The target is a DUF7878 domain-containing protein.

Target sequence: MGSARGDQALKFACRNFGAPDLRRRGLTASSAPVAVLLVDIEADLAISDGSRTLWNEERFPVAELARALSLWLRLPDGERGNFTFDSMTYDVLGAVRITASDEGWQVGSVFAADAPIPPVTWESLLPELVDFIEEVRDRVTALGINPDFIPGF

Starting minibinder sequence: RENVLEELMERLQSEFGPSAEEFEIILDILENFWESSGDGFTDEQLEKIVNVLENNFGIDIPLEELKSIYDEVVQ

Here is the predicted structure of the unmutated complex.
């Protein structure tokens, strides 16, 4: 029995996590305003299905994404709707999108419309989103920054 | 183009007073949007700028006021 439809687990992975511009701005982990943290904390973000990278973006605002996802997941089930990443650093919406369809939940990007990720089940997607958010919170903490601006679970 | 961004930022700083660090971030964001368009801000970008300023910097400027400032500056 294959798992070729909506049961495939996606993995959100960060590499080169850091806030390289904080030092340049003369800021410490304790002195930076939240808006600065949301812009300066970055990583190379990749979404994979375990065997191949389906989408990736270098120097992506992963703390901003994690905060937006955390706030979205806190919405009640009947009110949550689709996710469209509304980032300070992009003039278009949807650098990351998560959209319900008849076949499950589709994770996508306006920057990669030609290479759609197949839909997955909510049961497989939700744990990966939680894991991503908690990984970002952990990495923020490892930088010496209070992670509370990204609500945890 | 640099004159446009400089004058817009001067107006924002005088009316709202973002911190120096916030000011630098706002300027970086505006420069990115300007480079994306190639010929100044579109109406869609101005609307995005209003939303970014309100949601992330506590700067409450109506879209029509921002458009008016931008139009004056680009003359």
């Amino acid at each position: 029995m294959g798992s070729a439809r909506g049961d495939q687990a996606l993995k959100f992975a960060c590499r080169n996590f850091g806030a390289p511009d904080l030092r340049r701005r003369g800021l410490t982990a304790s002195s930076a305003p939240v808006a600065v943290l949301l812009v300066d904390i970055e990583a190379d973000l990749a979404i994979s299905d375990g065997s191949r990278t389906l989408w990736n973006e270098e120097r992506f605002p992963v703390a901003e994404l994690a905060r937006a996802l955390s706030l979205w997941l806190r919405l009640p089930d009947g009110e949550r709707g689709n996710f469209t990443f509304d980032s300070m650093t992009y003039d278009v919406l949807g650098a990351v999108r998560i959209t319900a369809s008849d076949e499950g939940w589709q994770v996508g990007s306006v920057f990669a419309a030609d290479a759609p990720i197949p839909p997955v089940t909510w049961e497989s997607l939700l744990p990966e989103l939680v894991d991503f958010i908690e990984e970002v919170r952990d990495r923020v903490t490892a930088l010496g920054i209070n992670p509370d601006f990204i609500p945890g679970f | 183009r640099e004159n446009v961004l400089e004058e817009l930022m001067e107006r924002l700083q005088s009316e709202f007073g973002p911190s120096a660090e916030e000011f630098e971030i706002i300027l970086d964001i505006l420069e990115n949007f300007w480079e994306s368009s190639g010929d100044g801000f579109t109406d869609e970008q101005l609307e995005k700028i209003v939303n970014v300023l309100e949601n992330n910097f506590g700067i409450d400027i109506p879209l029509e006021e921002l458009k008016s400032i931008y139009d004056e500056v680009v003359q």

All structures and outcomes here are computed predictions, not laboratory measurements.

## Round 1

In the E21R/E22Q/E24I/F33K variant of the binder, predicted recognition of the target is far poorer than in the parent sequence, here the starting design. No reliable complex emerges. In the parent, binder E21 rests against target L27, E22 grazes target P33, E24 forms a salt bridge with target R25, and F33 lies against target Y90 and D91. Removing acids near an arginine and replacing an aromatic ring could both contribute.

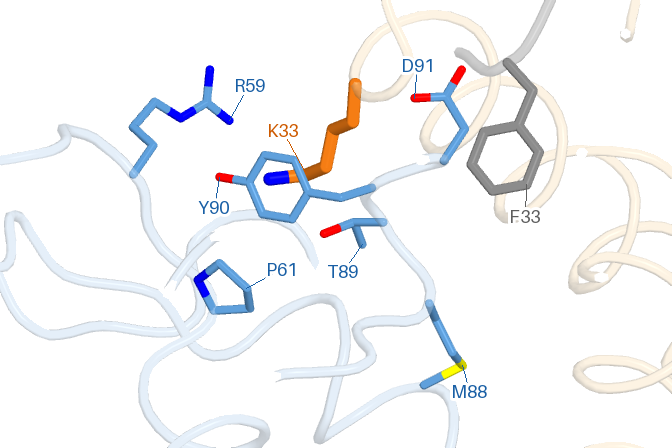
F33K near target M88, Y90 and D91, overlaid on the parent pose, with the old side chain gray, the new one orange and target residues blue. Dashes in these pictures mark polar contacts in a single prediction; a bond that most other predictions lack is treated as absent in the text.

## Round 2

If E24Y is made, the binder is expected to bind about equally well. The tyrosine keeps the side-chain contact with target R25 but loses the salt bridge, suggesting that this charge pair is dispensable. The parent is retained.

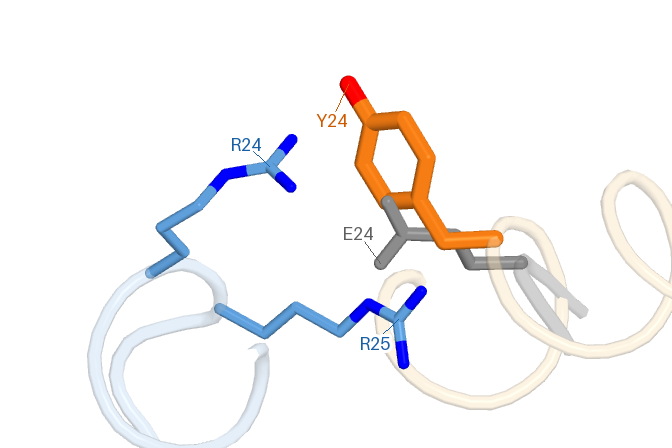
E24Y with target R24 and R25.

## Round 3

The F33H/K48R variant is predicted to bind far less tightly than the parent and has no dependable docking. Binder K48, on helix 3, normally forms a salt bridge with target D86 and hydrogen bonds to the backbone of target S87 and Y90. Arginine keeps the charge but may fit this arrangement poorly; the smaller, more polar ring at binder position 33 could equally be responsible.

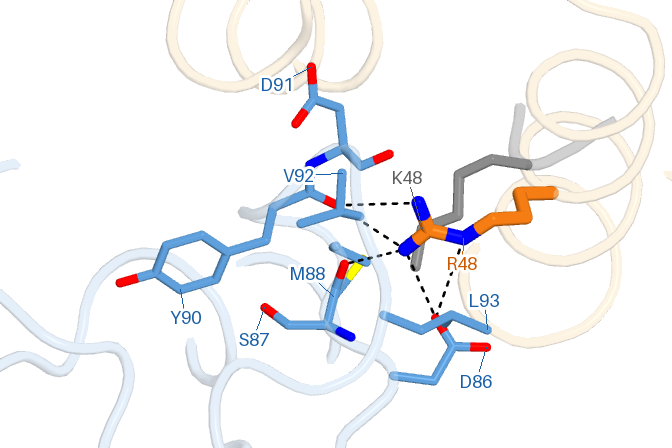
K48R with target D86, S87, Y90 and D91.

## Round 4

I25N/F33W/K48L/F57Y may render the binder far less potent, according to the prediction, which leaves its placement uncertain. In the parent, binder I25 contacts target R25, V36 and V39, while binder F57 contacts target A35 and M88. The mutations add polarity at both largely nonpolar sites, enlarge the ring at 33 and remove the lysine's hydrogen-bonding group.

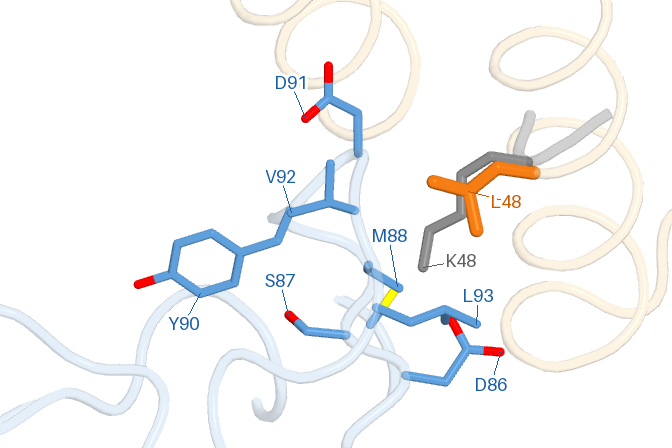
K48L overlaid on the parent pose, near target D86, S87 and Y90.

## Round 5

Variant E24F/I25L/F33Q/S36D is predicted to be strongly affinity-lowering, and its interface cannot be modelled reliably. Binder S36 originally hydrogen bonds to target D91, which an aspartate might instead repel. Losing the neighbouring F33 ring is another plausible cost.

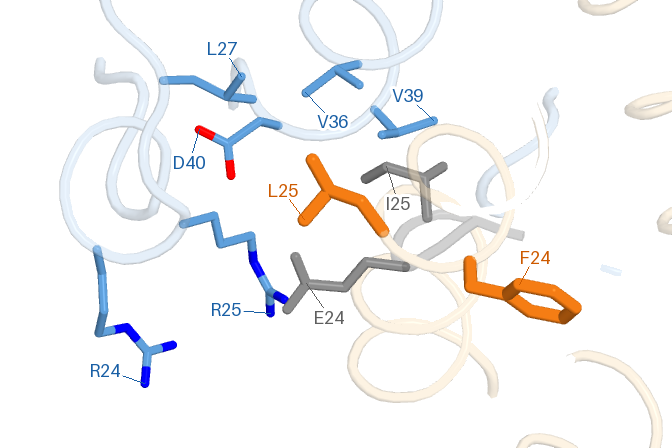
I25L and E24F with target R25, V36 and V39.

## Round 6

E21D/E22R/I29K/V52A sharply weakens predicted affinity, leaving no trustworthy binding mode. Binder I29 and V52 both lie against target M88 in the parent. Putting a charge on one side of this methionine and trimming the other could disrupt its hydrophobic enclosure, although neither mutation is isolated.

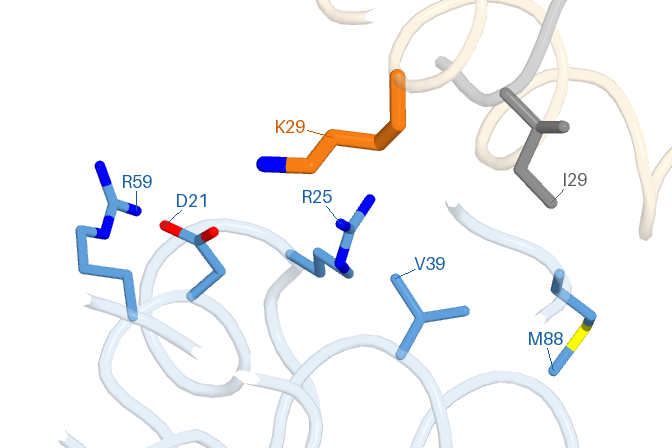
I29K overlaid on the parent pose, near target V39 and M88.

## Round 7

In the I25V variant, predicted recognition of the target is better. The valine, on helix 2, retains contact with target R25, V36 and V39, while binder E24 loses its close packing against target R25 but keeps the salt bridge. A shorter branched side chain may sit more comfortably here, though the contacts show no obvious gain. I25V is carried forward.

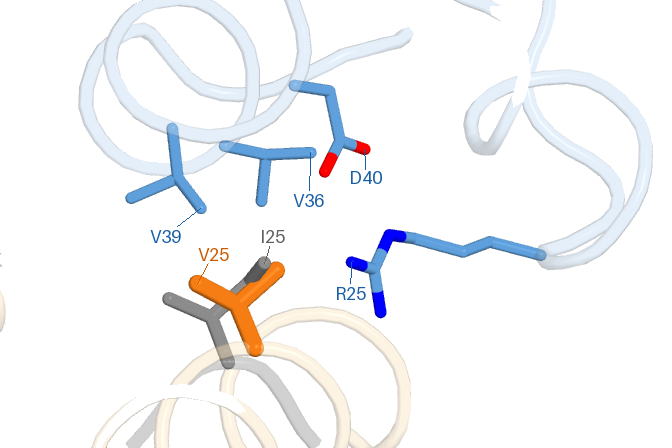
I25V with target R25, V36 and V39.

## Round 8

If E22A and K48A are made, the binder is expected to bind far worse, and no convincing complex forms. Binder E22 rests against target P33 in the parent, whereas K48 engages target D86 and the backbone of S87 and Y90. Alanine can make none of the lysine's polar contacts, making that the likelier cause.

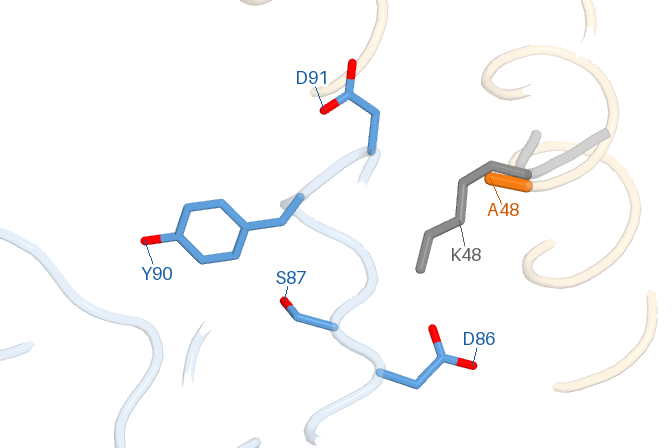
K48A overlaid on the parent pose, near target D86, S87 and Y90.

## Round 9

The E21W/V25M/I29W/F33Y variant is predicted to bind far less tightly than the parent, with no reliable orientation. Every mutation enlarges a helix 2 side chain that already touches the target. The combined bulk may crowd the surface running from target L27 through V39 to M88.

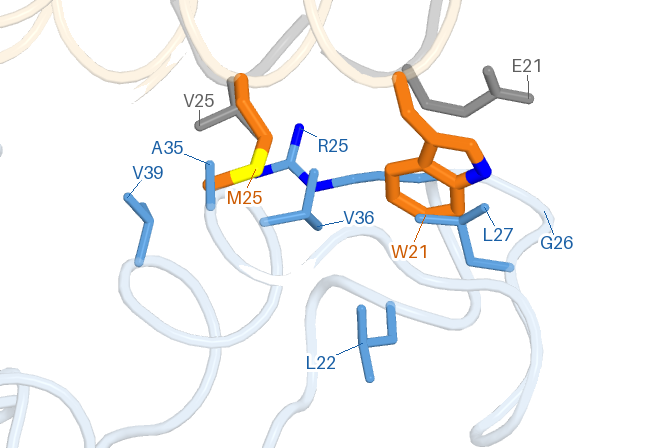
V25M and E21W overlaid on the parent pose, near target R25, L27 and V36.

## Round 10

E24R/F33Y/K48E/F57W may render the binder far less potent, as the prediction yields no credible docking. The charge reversals would set binder R24 against target R25 and binder E48 against target D86, replacing salt bridges with likely repulsion. Tryptophan at 57 may also crowd target A35 and M88.

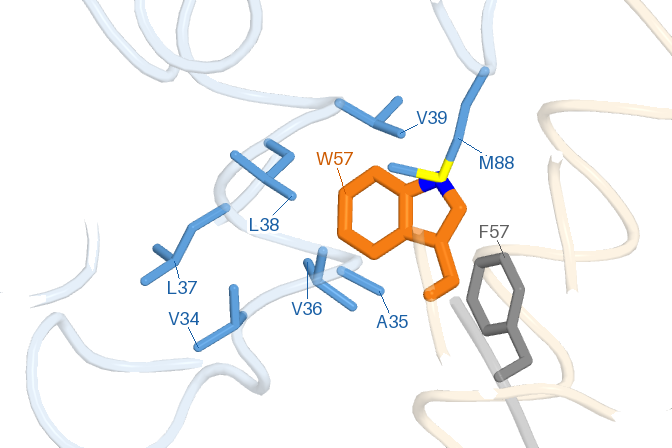
F57W overlaid on the parent pose, near target A35 and M88.

## Round 11

Variant E21V/E24S/V25A/S37R is predicted to be affinity-enhancing. Binder V21 keeps the contact with target L27 and adds target P33, a nonpolar setting suited to valine. Binder S24 replaces the salt bridge to target R25 with hydrogen bonds, including a backbone contact. Binder A25 only brushes target R25 and V36, but binder I29 now reaches target V39. Binder R37 makes no persistent contact. The credit cannot be divided, and all four mutations enter the parent.

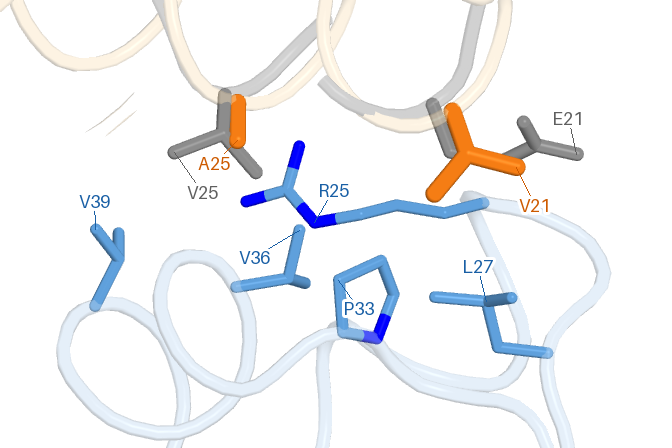
E21V and V25A with target R25, L27, P33 and V36.

## Round 12

V21W/D28E/I29W/K48L greatly weakens predicted affinity and leaves the binding mode unresolved. In the parent, binder D28 forms salt bridges with target R24 and R25 despite lying near the like-charged target D21. Lengthening it may upset that balance. The tryptophans may also crowd target L27 and M88, and leucine cannot replace the lysine's polar contacts.

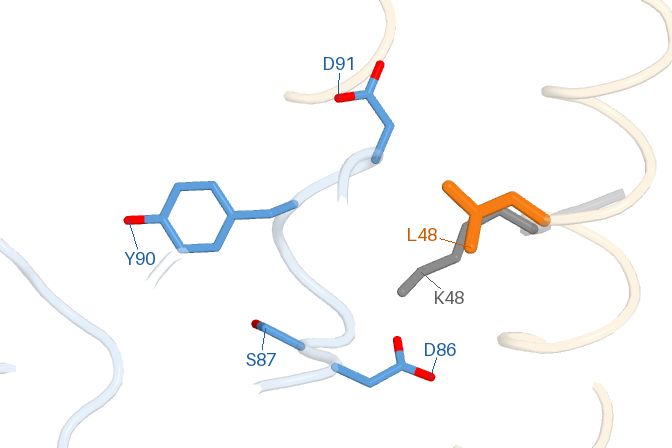
K48L overlaid on the parent pose, near target D86, S87, Y90 and D91.

## Round 13

In the A25V/F33Y/Q45S/N56H variant, predicted recognition of the target is better. Binder V25 restores close contact with target R25, V36 and V39. Binder Y33 extends the ring's contacts from target Y90 and D91 to M88 and T89, and hydrogen bonds to the M88 backbone, as its added hydroxyl allows. Binder S45 keeps the hydrogen bond to target D91, and H56 stays against target M88.

Target D91 also gains a salt bridge from binder R37 and contact with binder K48, while losing its hydrogen bond to binder S36. All four mutations are kept, though none is isolated. The losses in rounds 9 and 10, which also include F33Y, therefore probably reflect its companion mutations.

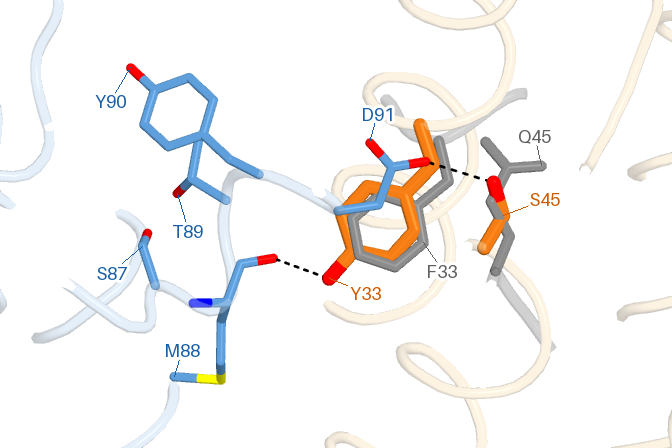
F33Y and Q45S with target M88, T89, Y90 and D91.

## Round 14

If F16T and P18M are made, the binder is expected to bind better. Neither position, in helix 1 and the following loop, touches the target consistently before or after, so contacts do not explain the gain. Both mutations are carried forward.

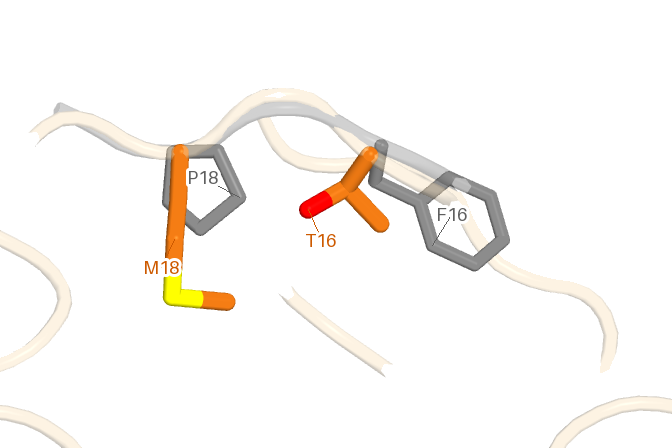
F16T and P18M, with no target residue close enough to draw.

## Round 15

The E44Q/S68K variant is predicted to bind about as tightly as the parent. These positions, on helices 3 and 4, make no lasting target contact with either set of side chains. The parent is unchanged.

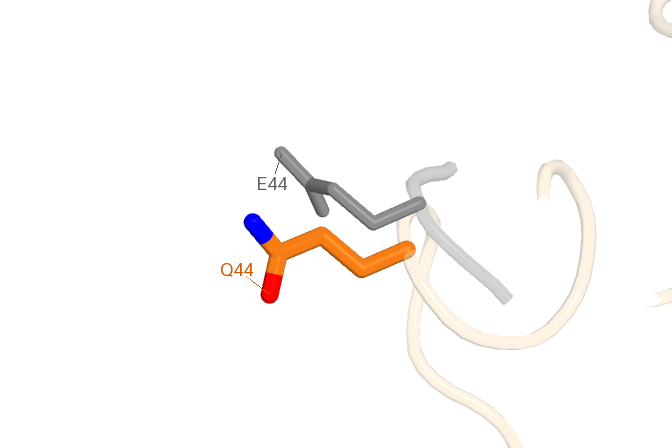
E44Q, with no target residue close enough to draw.

## Round 16

N32E/Y33I/K48E/H56Q may render the binder far less potent, with no dependable complex predicted. Binder N32 only grazes target T89 in the parent, and H56 rests on target M88. The likelier costs are losing the Y33 ring and hydroxyl and placing an acid at 48, beside target D86 and D91.

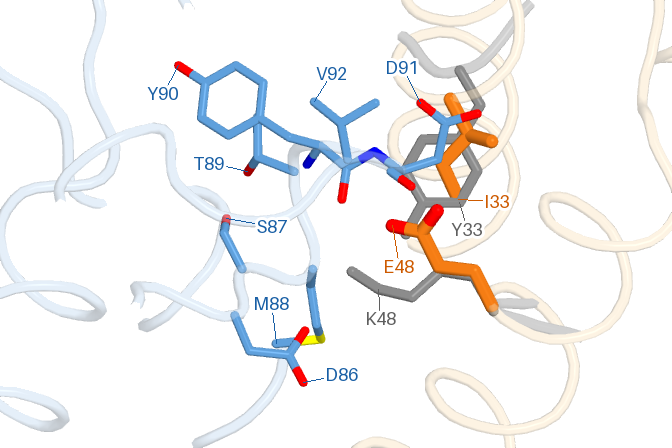
Y33I and K48E overlaid on the parent pose, near target D86, M88, Y90 and D91.

## Round 17

Variant S24L/V25W/S36R/H56W is predicted to be affinity-lowering. Binder L24 touches target R25 without the serine's hydrogen bonds. Binder W25 reaches target D21, L27 and D40 but leaves V39; binder R36 meets target Y90 and F111; and binder W56 adds target A35 and L38.

The binder shifts, separating its V21 from target L27 and its F57 from target M88, and breaking the salt bridge from its D28 to target R24. The larger side chains appear to gain contacts at the expense of the established fit. The parent is retained.

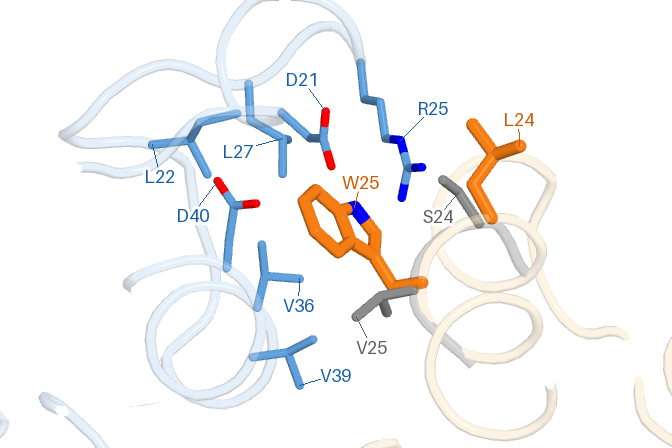
V25W and S24L with target D21, R25, L27, V36 and D40.

## Round 18

N55K leaves predicted affinity essentially as it is. Although this helix 3 position adjoins binder H56, neither asparagine nor lysine engages the target steadily. The mutation is not kept.

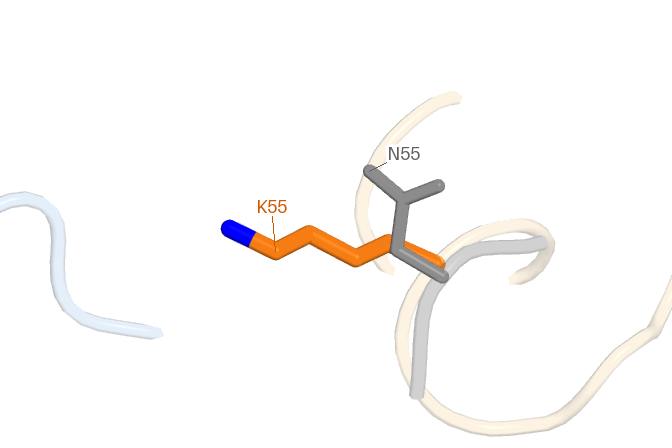
N55K, with no target residue close enough to draw.

## Round 19

In the P62S variant, predicted recognition of the target is intact. This binder loop position has no stable target contact as proline or serine, and the parent stands.

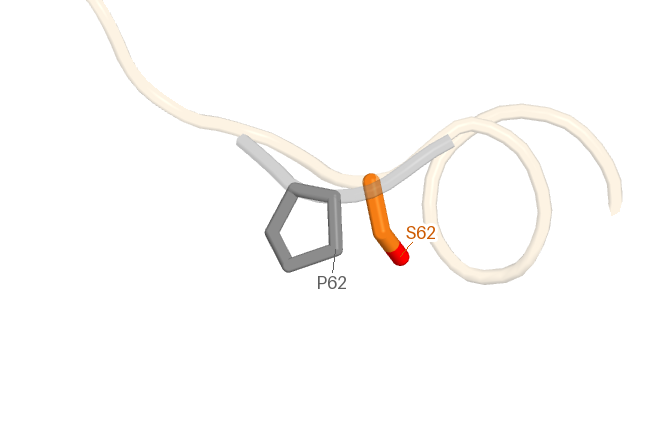
P62S, with no target residue close enough to draw.

## Final design and target preferences

The best design is the round 14 variant, carrying F16T, P18M, E21V, E24S, I25V, F33Y, S37R, Q45S and N56H. Its interface is modelled with confidence, and it is predicted to bind far better than the starting design.

Final sequence: RENVLEELMERLQSETGMSAVEFSVILDILENYWESRGDGFTDESLEKIVNVLENHFGIDIPLEELKSIYDEVVQ

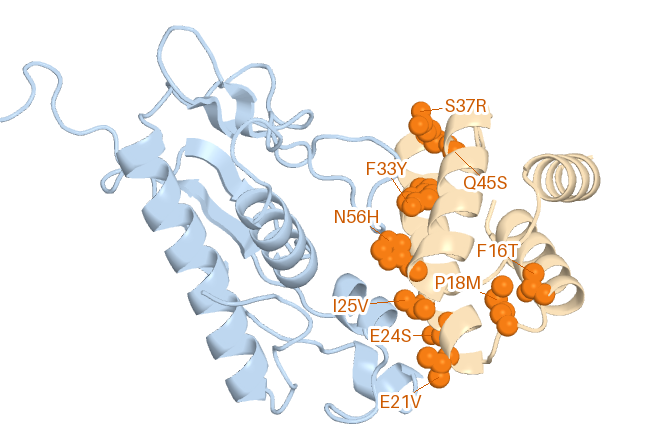
The final complex, with the target pale blue, the binder pale orange and side chains that differ from the start as orange spheres.

The predictions favor compact nonpolar side chains along binder helix 2: V21 against target L27, V25 against target V36 and V39, and I29 between target V39 and M88. Binder V52, H56 and F57 complete the enclosure of target M88. Position 33 appears to need an aromatic ring, with tyrosine also able to hydrogen bond to the target backbone.

Among polar contacts, the predictions favor binder D28 facing target R24 and R25, serine at 24 bonding to target R25, and binder R37 and S45 at target D91. Binder K48 ties together target D86 and the nearby backbone. Every variant replacing it fares far worse, even with arginine, although each carries other mutations.

On the same combined evidence, the predictions argue against tryptophan at binder positions 21, 25 and 29, a charge at 29, nonaromatic residues at 33, and acids facing target D86 or D91.